# Side-chain substitutions in a minibinder against a rhodanese domain

The target is a rhodanese domain-containing protein from Streblomastix strix.

Target sequence: MSTSSVSFVEPQELAQWLKTDNSGTIVIDVRDTDFTGNRIPGSRNMPANQFIENVDILIENLQQQEPKPNKIVFHCQHSKERGPNAARLFRKKSLNALPSIEVYNLHGGFHEYEQIFKDDETMLEKIF

Starting binder sequence: QIDFEMLEEIFEDGNEEEFEEILKEYLYYYEKGYIDDEEFDEFYELFEKHYEKYLKKKGKGKWK

Computed backbone of the complex, before any changes:
């Protein structure tokens, strides 16, 4: 049975990936007007309302990265619509260029991540 | 509105599996209260439009 959706990753597991293989794990934050407060350290903000226009550039940039990343994680605030849809579009467009990359959604979005890591400054970065 | 643009892009060349899984996902979102009645109605209207278009293309190859 093939999966029809991008897999979910729990905040704690993502944190472990970032600690053990930071350069191999790409985090894409698709929050737009709600990109405020804190972010996951090292994440790239690609607002959902601009994602269609920029996804091909993202793919090209990742193809040229050495070593190539093995995981990409998408999230918005709650991972309800924007994050899952961005991840699905990325997977559809990246099959030839990045056939081995694992595509994930962050379960619970940045909301759950922030709740879990609120007392750990190394896992949160302020947005200025 | 912006999420629906991405959904339209996904649906444009979608296969049966993609339609089925996206519908399951949005039913789940609705059941859990992540999206409200209005948001689900907007989704379903878009889904139905594209799925009917998909079915017409599929049926065209089946019988003459």
């Amino acid at each position: 049975m093939s999966t029809s959706s991008v897999s979910f990753v729990e905040p704690q597991e993502l944190a472990q990936w970032l600690k053990t293989d930071n350069s191999g794990t790409i985090v894409i934050d698709v929050r737009d007007t709600d990109f405020t407060g804190n972010r996951i350290p090292g994440s790239r903000n690609m607002p959902a309302n601009q994602f269609i226009e920029n996804v091909d550039i993202l793919i090209e940039n990742l193809q040229q990265q050495e070593p190539k990343p093995n995981k990409i994680v998408f999230h918005c605030q709650h991972s309800k619509e924007r994050g899952p849809n961005a991840a699905r579009l990325f997977r559809k467009k990246s099959l030839n260029a990045l056939p081995s990359i694992e595509v994930y959604n962050l379960h619970g979005g940045f909301h759950e991540y922030e709740q879990i890591f609120k007392d750990d400054e190394t896992m949160l970065e302020k947005i200025f | 509105q912006i999420d629906f643009e991405m959904l339209e892009e996904i649906f444009e060349d979608g296969n049966e599996e993609e339609f089925e899984e996206i519908l399951k996902e949005y039913l789940y979102y609705y059941e859990k209260g992540y999206i409200d009645d209005e948001e689900f109605d907007e989704f379903y209207e878009l889904f139905e439009k594209h799925y009917e278009k998909y079915l017409k293309k599929k049926g065209k190859g089946k019988w003459k």

All structures and binding outcomes here are computational predictions, and none comes from an assay.

## Mutant 1: Asn15Asp/Glu25Asp/Tyr29Trp/Lys32Glu

This variant behaves as an improved binder in the predictions and becomes the current lead. The starting design has no reliable placement on the target, so there are no old contacts to compare.

In the binder's second helix, Asp25 forms a salt bridge with target Arg88, and Trp29 rests against target Lys80, Glu81 and Pro84. Asp15, in a loop, and Glu32, in the second helix, make no consistent contact. A charge pair and a broad indole ring could plausibly anchor the helix, but the substitutions arrive together and none can take the credit alone.

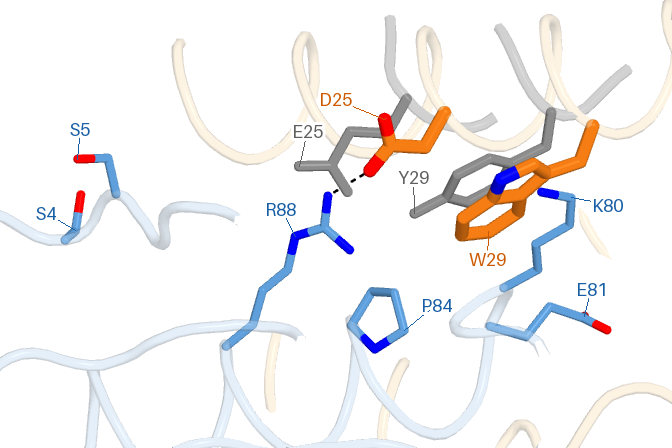
Tyr29Trp and Glu25Asp near target Lys80, Glu81, Pro84 and Arg88, with old side chains in gray, new ones in orange and target residues in blue. These views use one predicted model apiece and draw its polar contacts as dashes; only those that persist from model to model count as bonds in the text.

## Mutant 2: Met6Phe

What Met6Phe does to predicted binding is weaken it, so the current lead stays. Met6, in the binder's first helix, sits in a largely nonpolar patch formed by target Ala48, Phe51, Ile52, Asn85 and Ala86. Phenylalanine keeps these neighbors and also reaches Leu89.

Elsewhere, binder Glu9 gains contact with target Ile52 and the backbone of binder Ile10 hydrogen-bonds to target Lys92, while binder Glu18 stops packing against that lysine. More contact does not guarantee a better fit: the rigid ring may suit this patch less well than flexible methionine.

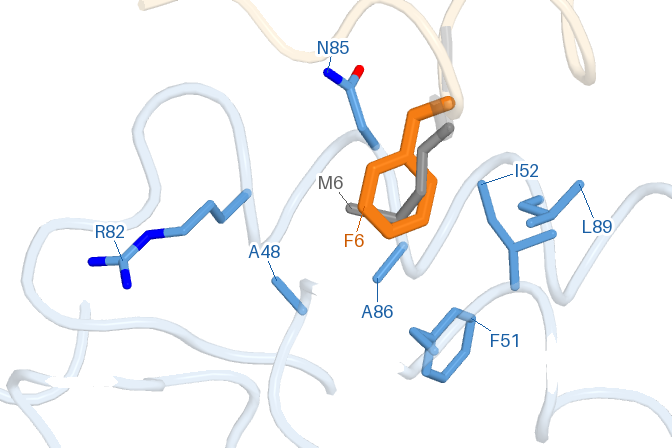
Met6Phe among target Ala48, Phe51, Ile52, Asn85, Ala86 and Leu89.

## Mutant 3: Leu7Ile/Glu9Arg/Asp25Glu

This variant shows greatly reduced predicted binding and is dropped. It has no dependable pose. In the current lead's first helix, Leu7 grazes target Asn85 and Glu9 lies against target Leu89, while Asp25 in the second helix pairs with target Arg88.

Arginine brings positive charge toward a target helix already bearing Arg88 and Lys92, and the longer glutamate may misalign the salt bridge. Either could contribute.

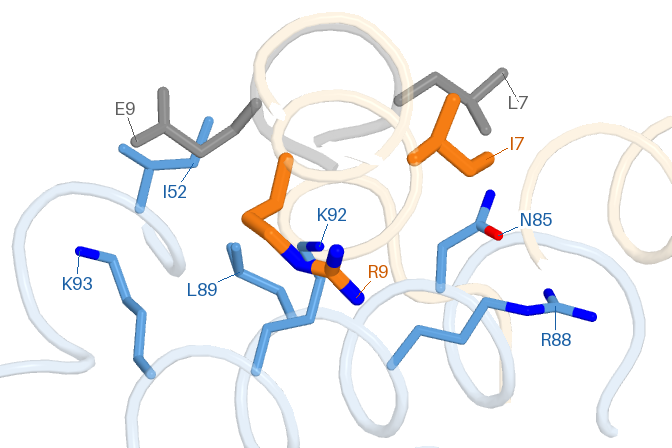
Glu9Arg and Leu7Ile, laid onto the earlier pose, near target Ile52, Asn85, Leu89 and Lys92.

## Mutant 4: Met6Gln/Glu9Leu/Ile22Val/Tyr34Ile

The modelled interface after these substitutions is plausibly far less stable, and the current lead stands. No convincing placement remains.

Glutamine puts a polar amide into the nonpolar patch that holds binder Met6, which is an attractive explanation. However, the mutant also alters Glu9 beside target Leu89, second-helix Ile22 beside target Arg88, and loop residue Tyr34 beside target Lys80, so the cause is unresolved.

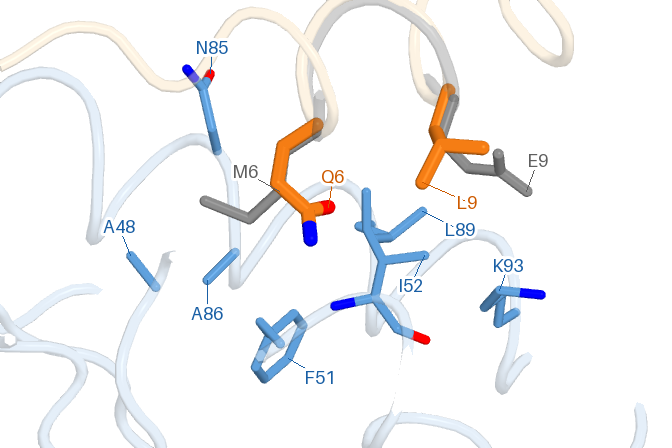
Met6Gln and Glu9Leu, laid onto the earlier pose, near target Phe51, Ile52, Ala86 and Leu89.

## Mutant 5: Ile2Val/Asp13Asn/Glu18Gln/Tyr26His

According to the structural model, this combination sharply decreases binding, and it is discarded. Its position on the target is uncertain.

In the current lead, Ile2 and Asp13 only brush target Glu81 and Lys92, respectively. The second helix is more involved: Glu18 forms a salt bridge with target Lys92, and Tyr26 contacts target Glu81 and hydrogen-bonds to Asn85. Glutamine removes the charge needed for that bridge, and histidine lacks tyrosine's reach, so conservative-looking substitutions may add up to a substantial loss.

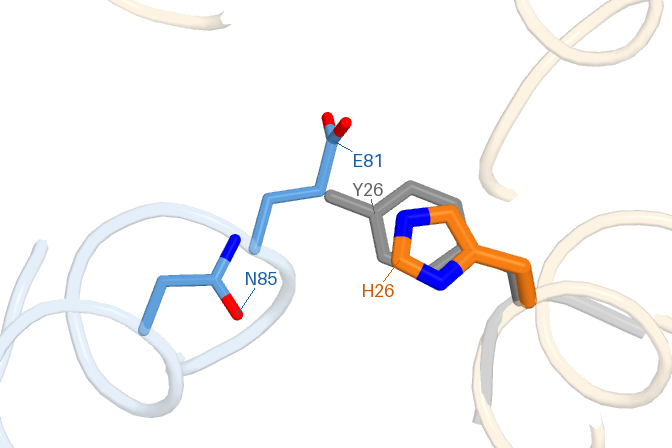
Tyr26His, laid onto the earlier pose, beside target Glu81 and Asn85.

## Mutant 6: Tyr34Glu

For Tyr34Glu, predicted binding moves in neither direction, and the current lead keeps its tyrosine. This binder loop residue lies against target Lys80. Glutamate preserves that contact and adds a salt bridge, while binder Met6 loses touch with target Ala48.

An exposed salt bridge competes with water and often brings little net gain, which may be the case here.

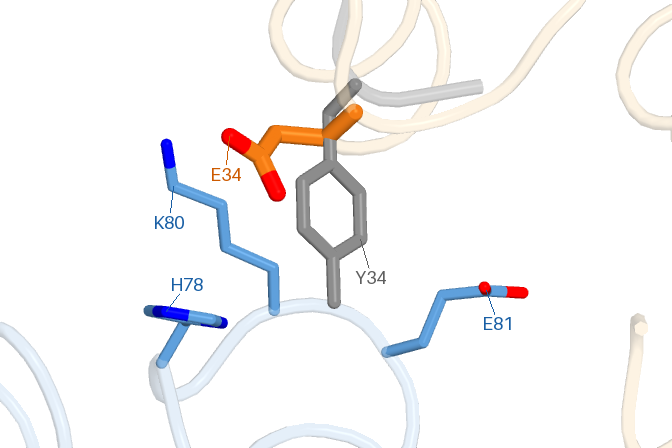
Tyr34Glu near target His78, Lys80 and Glu81.

## Mutant 7: Ile10Glu/Asp13Gln/Trp29Tyr

This variant is predicted to behave as a severely compromised binder and is set aside. The model cannot place it with confidence.

Binder Ile10, in the first helix, nestles among target Asn85, Arg88, Leu89 and Lys92. Although two of these are basic, their side chains have hydrocarbon stems, and glutamate may cover them poorly. Tyrosine also shrinks the ring that binder Trp29 presents to target Lys80, Glu81 and Pro84. Both changes look more disruptive than replacing the peripheral Asp13, though neither is tested alone.

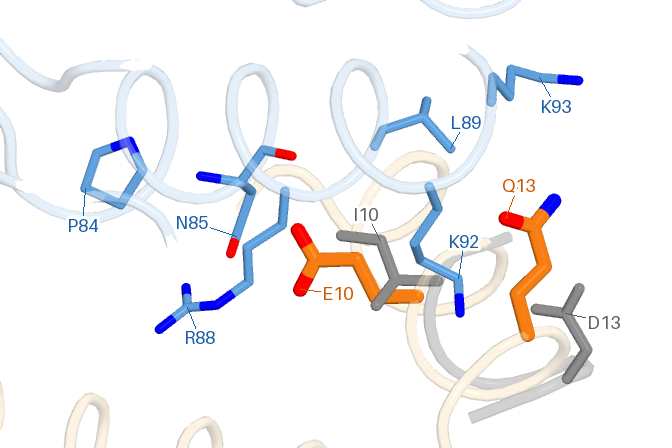
Ile10Glu and Asp13Gln, laid onto the earlier pose, near target Asn85, Arg88, Leu89 and Lys92.

## Mutant 8: Ile2Leu/Leu7Met/Ile22Trp/Asp25Ser

What these substitutions do to computed binding is weaken it greatly, leaving the current lead in place. No credible pose emerges.

Binder Ile2 and Leu7 have only glancing contacts, whereas Ile22 and Asp25 both engage target Arg88. Serine cannot form the salt bridge, and tryptophan may crowd the arginine. Disturbing this site from two sides is a reasonable, though untested, explanation.

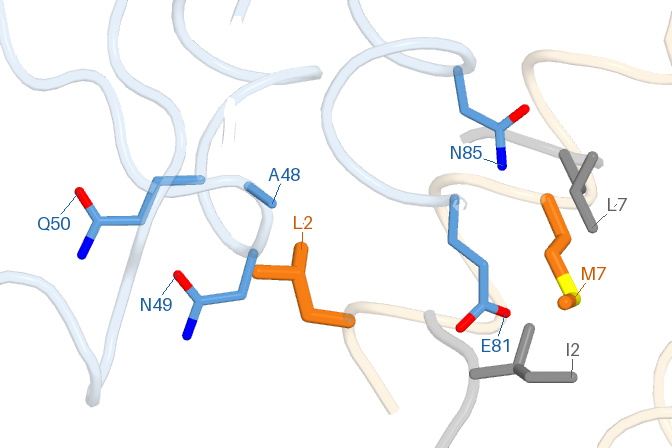
Ile2Leu and Leu7Met, laid onto the earlier pose, near target Ala48, Asn49, Glu81 and Asn85.

## Mutant 9: Asp3Met/Met6Trp/Ile10Thr/Gly14Trp

The variant shows much lower predicted binding and is not kept. It lacks a well-defined placement.

Binder Asp3 skims target Ala48 and Asn49, and loop residue Gly14 skims target Lys92. The more embedded positions are Met6 and Ile10: tryptophan may be too bulky for the patch around target Phe51, and threonine offers less nonpolar surface to target Leu89. Replacing glycine could also strain the loop.

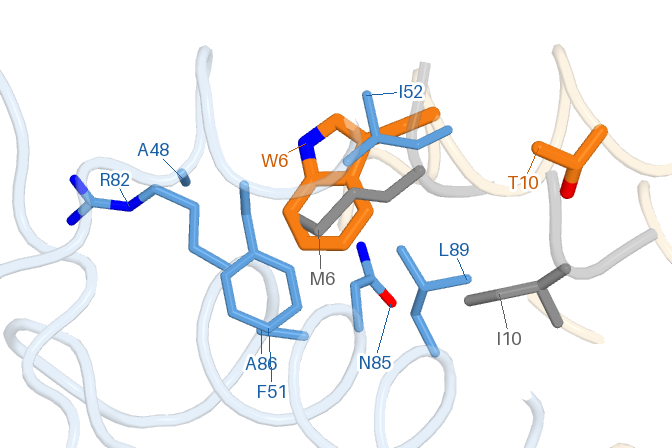
Met6Trp and Ile10Thr near target Phe51, Ile52, Asn85 and Leu89.

## Mutant 10: Glu5Lys

The predicted interface after Glu5Lys is plausibly more stable, and this mutant becomes the current lead. Glu5, in the binder's first helix, makes only marginal contact with target Ile52. Lysine lays its side chain against Ile52 and forms a salt bridge with target Glu53, although binder Glu18 stops packing against target Lys92.

The gain belongs to this single substitution. Lysine probably suits the spot because its hydrocarbon stem meets a nonpolar residue while its positive tip meets an acidic one.

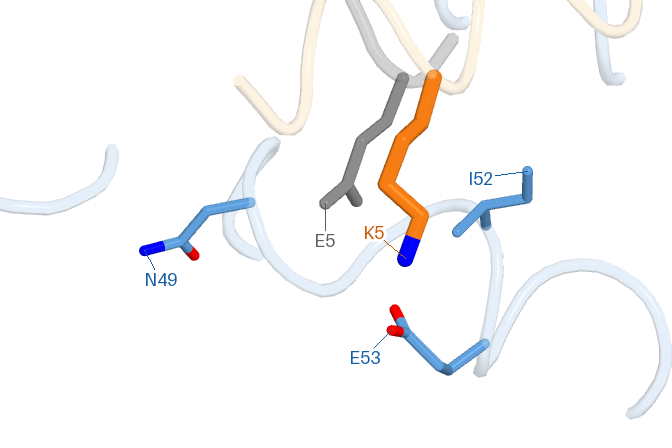
Glu5Lys beside target Asn49, Ile52 and Glu53.

## Mutant 11: Ile22Val/Lys62Gly/Lys64Gln

According to the structural model, this combination increases binding, and it is carried forward as the current lead. Binder Val22 contacts target Arg88, as isoleucine does. Positions 62 and 64, at the binder's C-terminal end, have no lasting target contact before or after.

The pose shifts. The backbones of binder Glu9 and Glu12 now hydrogen-bond to target Lys92 in place of the Asp13 backbone, and binder Asp25 reaches target Ser5. Binder Met6 loses contact with target Leu89, and Tyr26 loses a hydrogen bond to target Glu81. The local contacts do not reveal which substitution drives the gain. Ile22Val also appears in mutant 4, so it is not harmful in every setting.

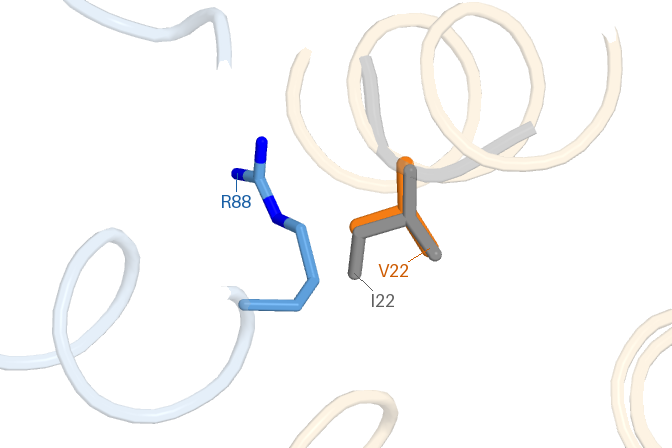
Ile22Val beside target Arg88, with the old binder laid onto the new pose.

## Mutant 12: Met6Asn/Trp29Met/Tyr34Leu/Ile35Tyr

Predicted binding moves steeply downward with these substitutions, which are rejected. The mutant finds no reliable pose.

In the current lead, Trp29 lies against target Val6, Phe8 and Pro84 and hydrogen-bonds to the Val6 backbone. Methionine cannot supply the indole's hydrogen bond. Binder Tyr34 contacts target Phe8 and His107, and Ile35 contacts target Lys80, so this loop is altered too. Asparagine meanwhile puts a short polar group in the patch that holds binder Met6. The damage may well be shared.

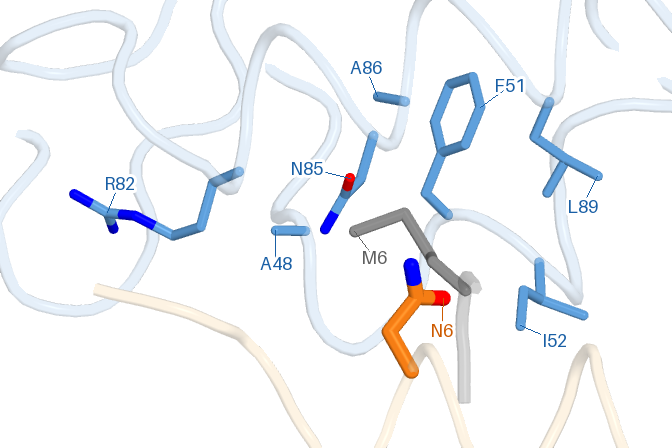
Met6Asn among target Phe51, Ile52, Asn85 and Ala86.

## Mutant 13: Phe11Met/Glu31Lys/Ile35Val

In the predictions this variant behaves as a badly compromised binder, so the current lead remains. Its placement is unresolved.

Binder Phe11 just reaches target Lys92, Glu31 has no regular target contact, and Ile35 rests against target Lys80. These modest contacts do not explain so large a loss. Phe11 might support the binder's own fold, but that is conjecture.

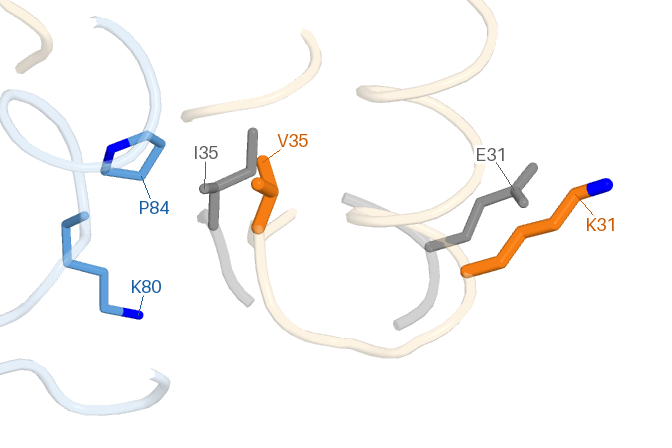
Ile35Val and Glu31Lys with target Lys80 and Pro84.

## Mutant 14: Ile35Val/Asp36Ser/Glu42Lys

What this combination does to predicted binding is weaken it, and it is not adopted. In the binder's loop, Val35 loses isoleucine's contact with target Lys80 and only grazes Glu81, while Ser36 gives up the salt bridge to Lys80. In the third helix, Lys42 removes a like-charge approach to target Glu81 but gains no stable contact.

The pose moves: binder Tyr26 gains contacts with target Glu81 and Trp29 with Lys80, while Ile2, Asp3 and Glu9 each lose one. Releasing the loop's hold on Lys80 seems to outweigh any relief from repulsion.

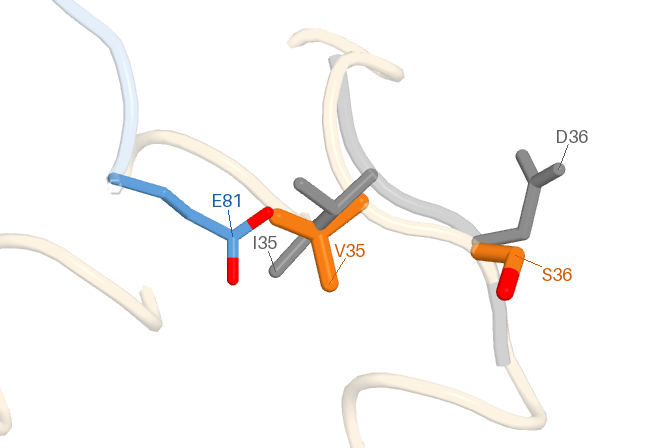
Ile35Val and Asp36Ser with target Glu81, with the old binder laid onto the new pose.

## Mutant 15: Asp3Ser/Glu9Gln/Phe11Leu/Tyr34His

This variant shows strongly reduced binding in the model, and the current lead stays. Binder Ser3 avoids aspartate's like-charge encounter with target Glu81 but now scarcely reaches it. Gln9 keeps target Ile52 while losing Leu89 and the backbone hydrogen bond to Lys92. Leu11 loses its faint contact with Lys92.

Binder His34 gives up target Phe8, His107 and the backbone hydrogen bond to Lys80, which it now merely brushes. Binder Asp25, Tyr26 and Ile35 also shed contacts, suggesting a general loosening with no single identifiable cause.

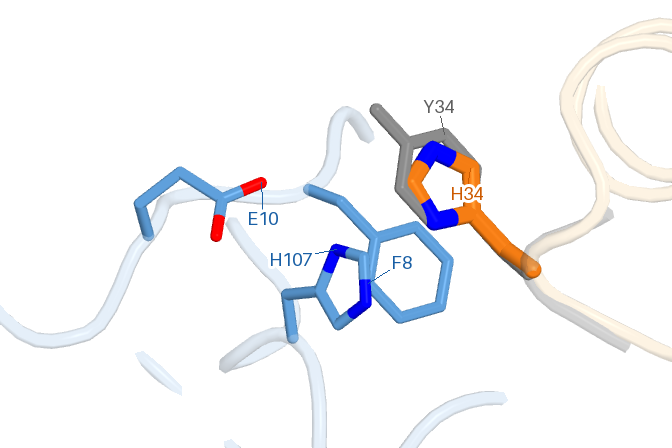
Tyr34His near target Phe8, Glu10 and His107.

## Mutant 16: Glu9Leu

The modelled interface after Glu9Leu is plausibly less stable, so the current lead keeps glutamate. Leucine maintains contact with target Ile52 and Leu89, but the pose shifts and the backbones of binder residues 9 and 12 lose their hydrogen bonds to target Lys92. The binder's Asp13 backbone bonds there instead, and Tyr26 gains contacts with target Glu81, while Ile2 and Asp3 lose contacts.

Leucine has the same backbone groups as glutamate, so the effect is presumably indirect. Glutamate's charge may help position the helix near Lys92.

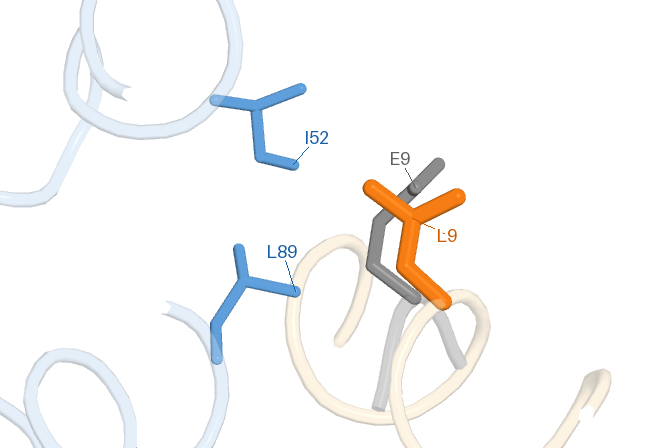
Glu9Leu beside target Ile52 and Leu89.

## What the target wants from a binder

The best design overall is mutant 11, which carries Glu5Lys/Asn15Asp/Ile22Val/Glu25Asp/Tyr29Trp/Lys32Glu/Lys62Gly/Lys64Gln. It has a confidently modelled interface and is predicted to bind far better than the start.

Final binder sequence: QIDFKMLEEIFEDGDEEEFEEVLKDYLYWYEEGYIDDEEFDEFYELFEKHYEKYLKKKGKGGWQ

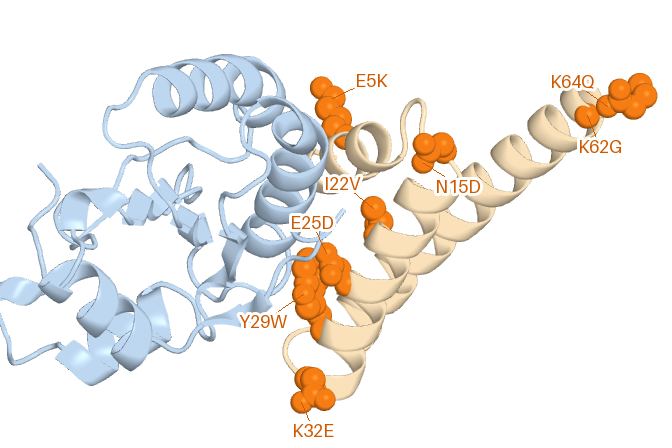
The final complex, with the target in pale blue, the binder in pale orange and side chains that differ from the start as orange spheres.

In the binder's first helix, the predictions favor flexible, nonpolar Met6 against target Phe51 and Ile52, and nonpolar Ile10 against target Arg88 and Leu89. They prefer glutamate to leucine at position 9 and lysine to glutamate at position 5, although Lys5's salt bridge is not among the final design's contacts.

In the second helix, the favored design brackets target Arg88 with small, nonpolar Val22 and acidic Asp25. Aromatic Tyr26 hydrogen-bonds to target Asn85, and Trp29 covers target Val6, Phe8 and Pro84. In the following loop, Tyr34 meets target Phe8 and His107, while nonpolar Ile35 and acidic Asp36 hold target Lys80. Support for these choices comes mostly from contacts and combined substitutions, and glutamate is tolerated at position 34 in an earlier pose.

The predictions argue against phenylalanine at position 6 and, less directly, against other bulky or polar replacements there, polar residues at position 10, and losing the acids that pair with target Arg88 and Lys80. Binder Asp3, Glu39 and Glu42 remain close to the like-charged target Glu81, but neither mutant that removes one of these charges improves predicted binding, and both disturb other contacts as well.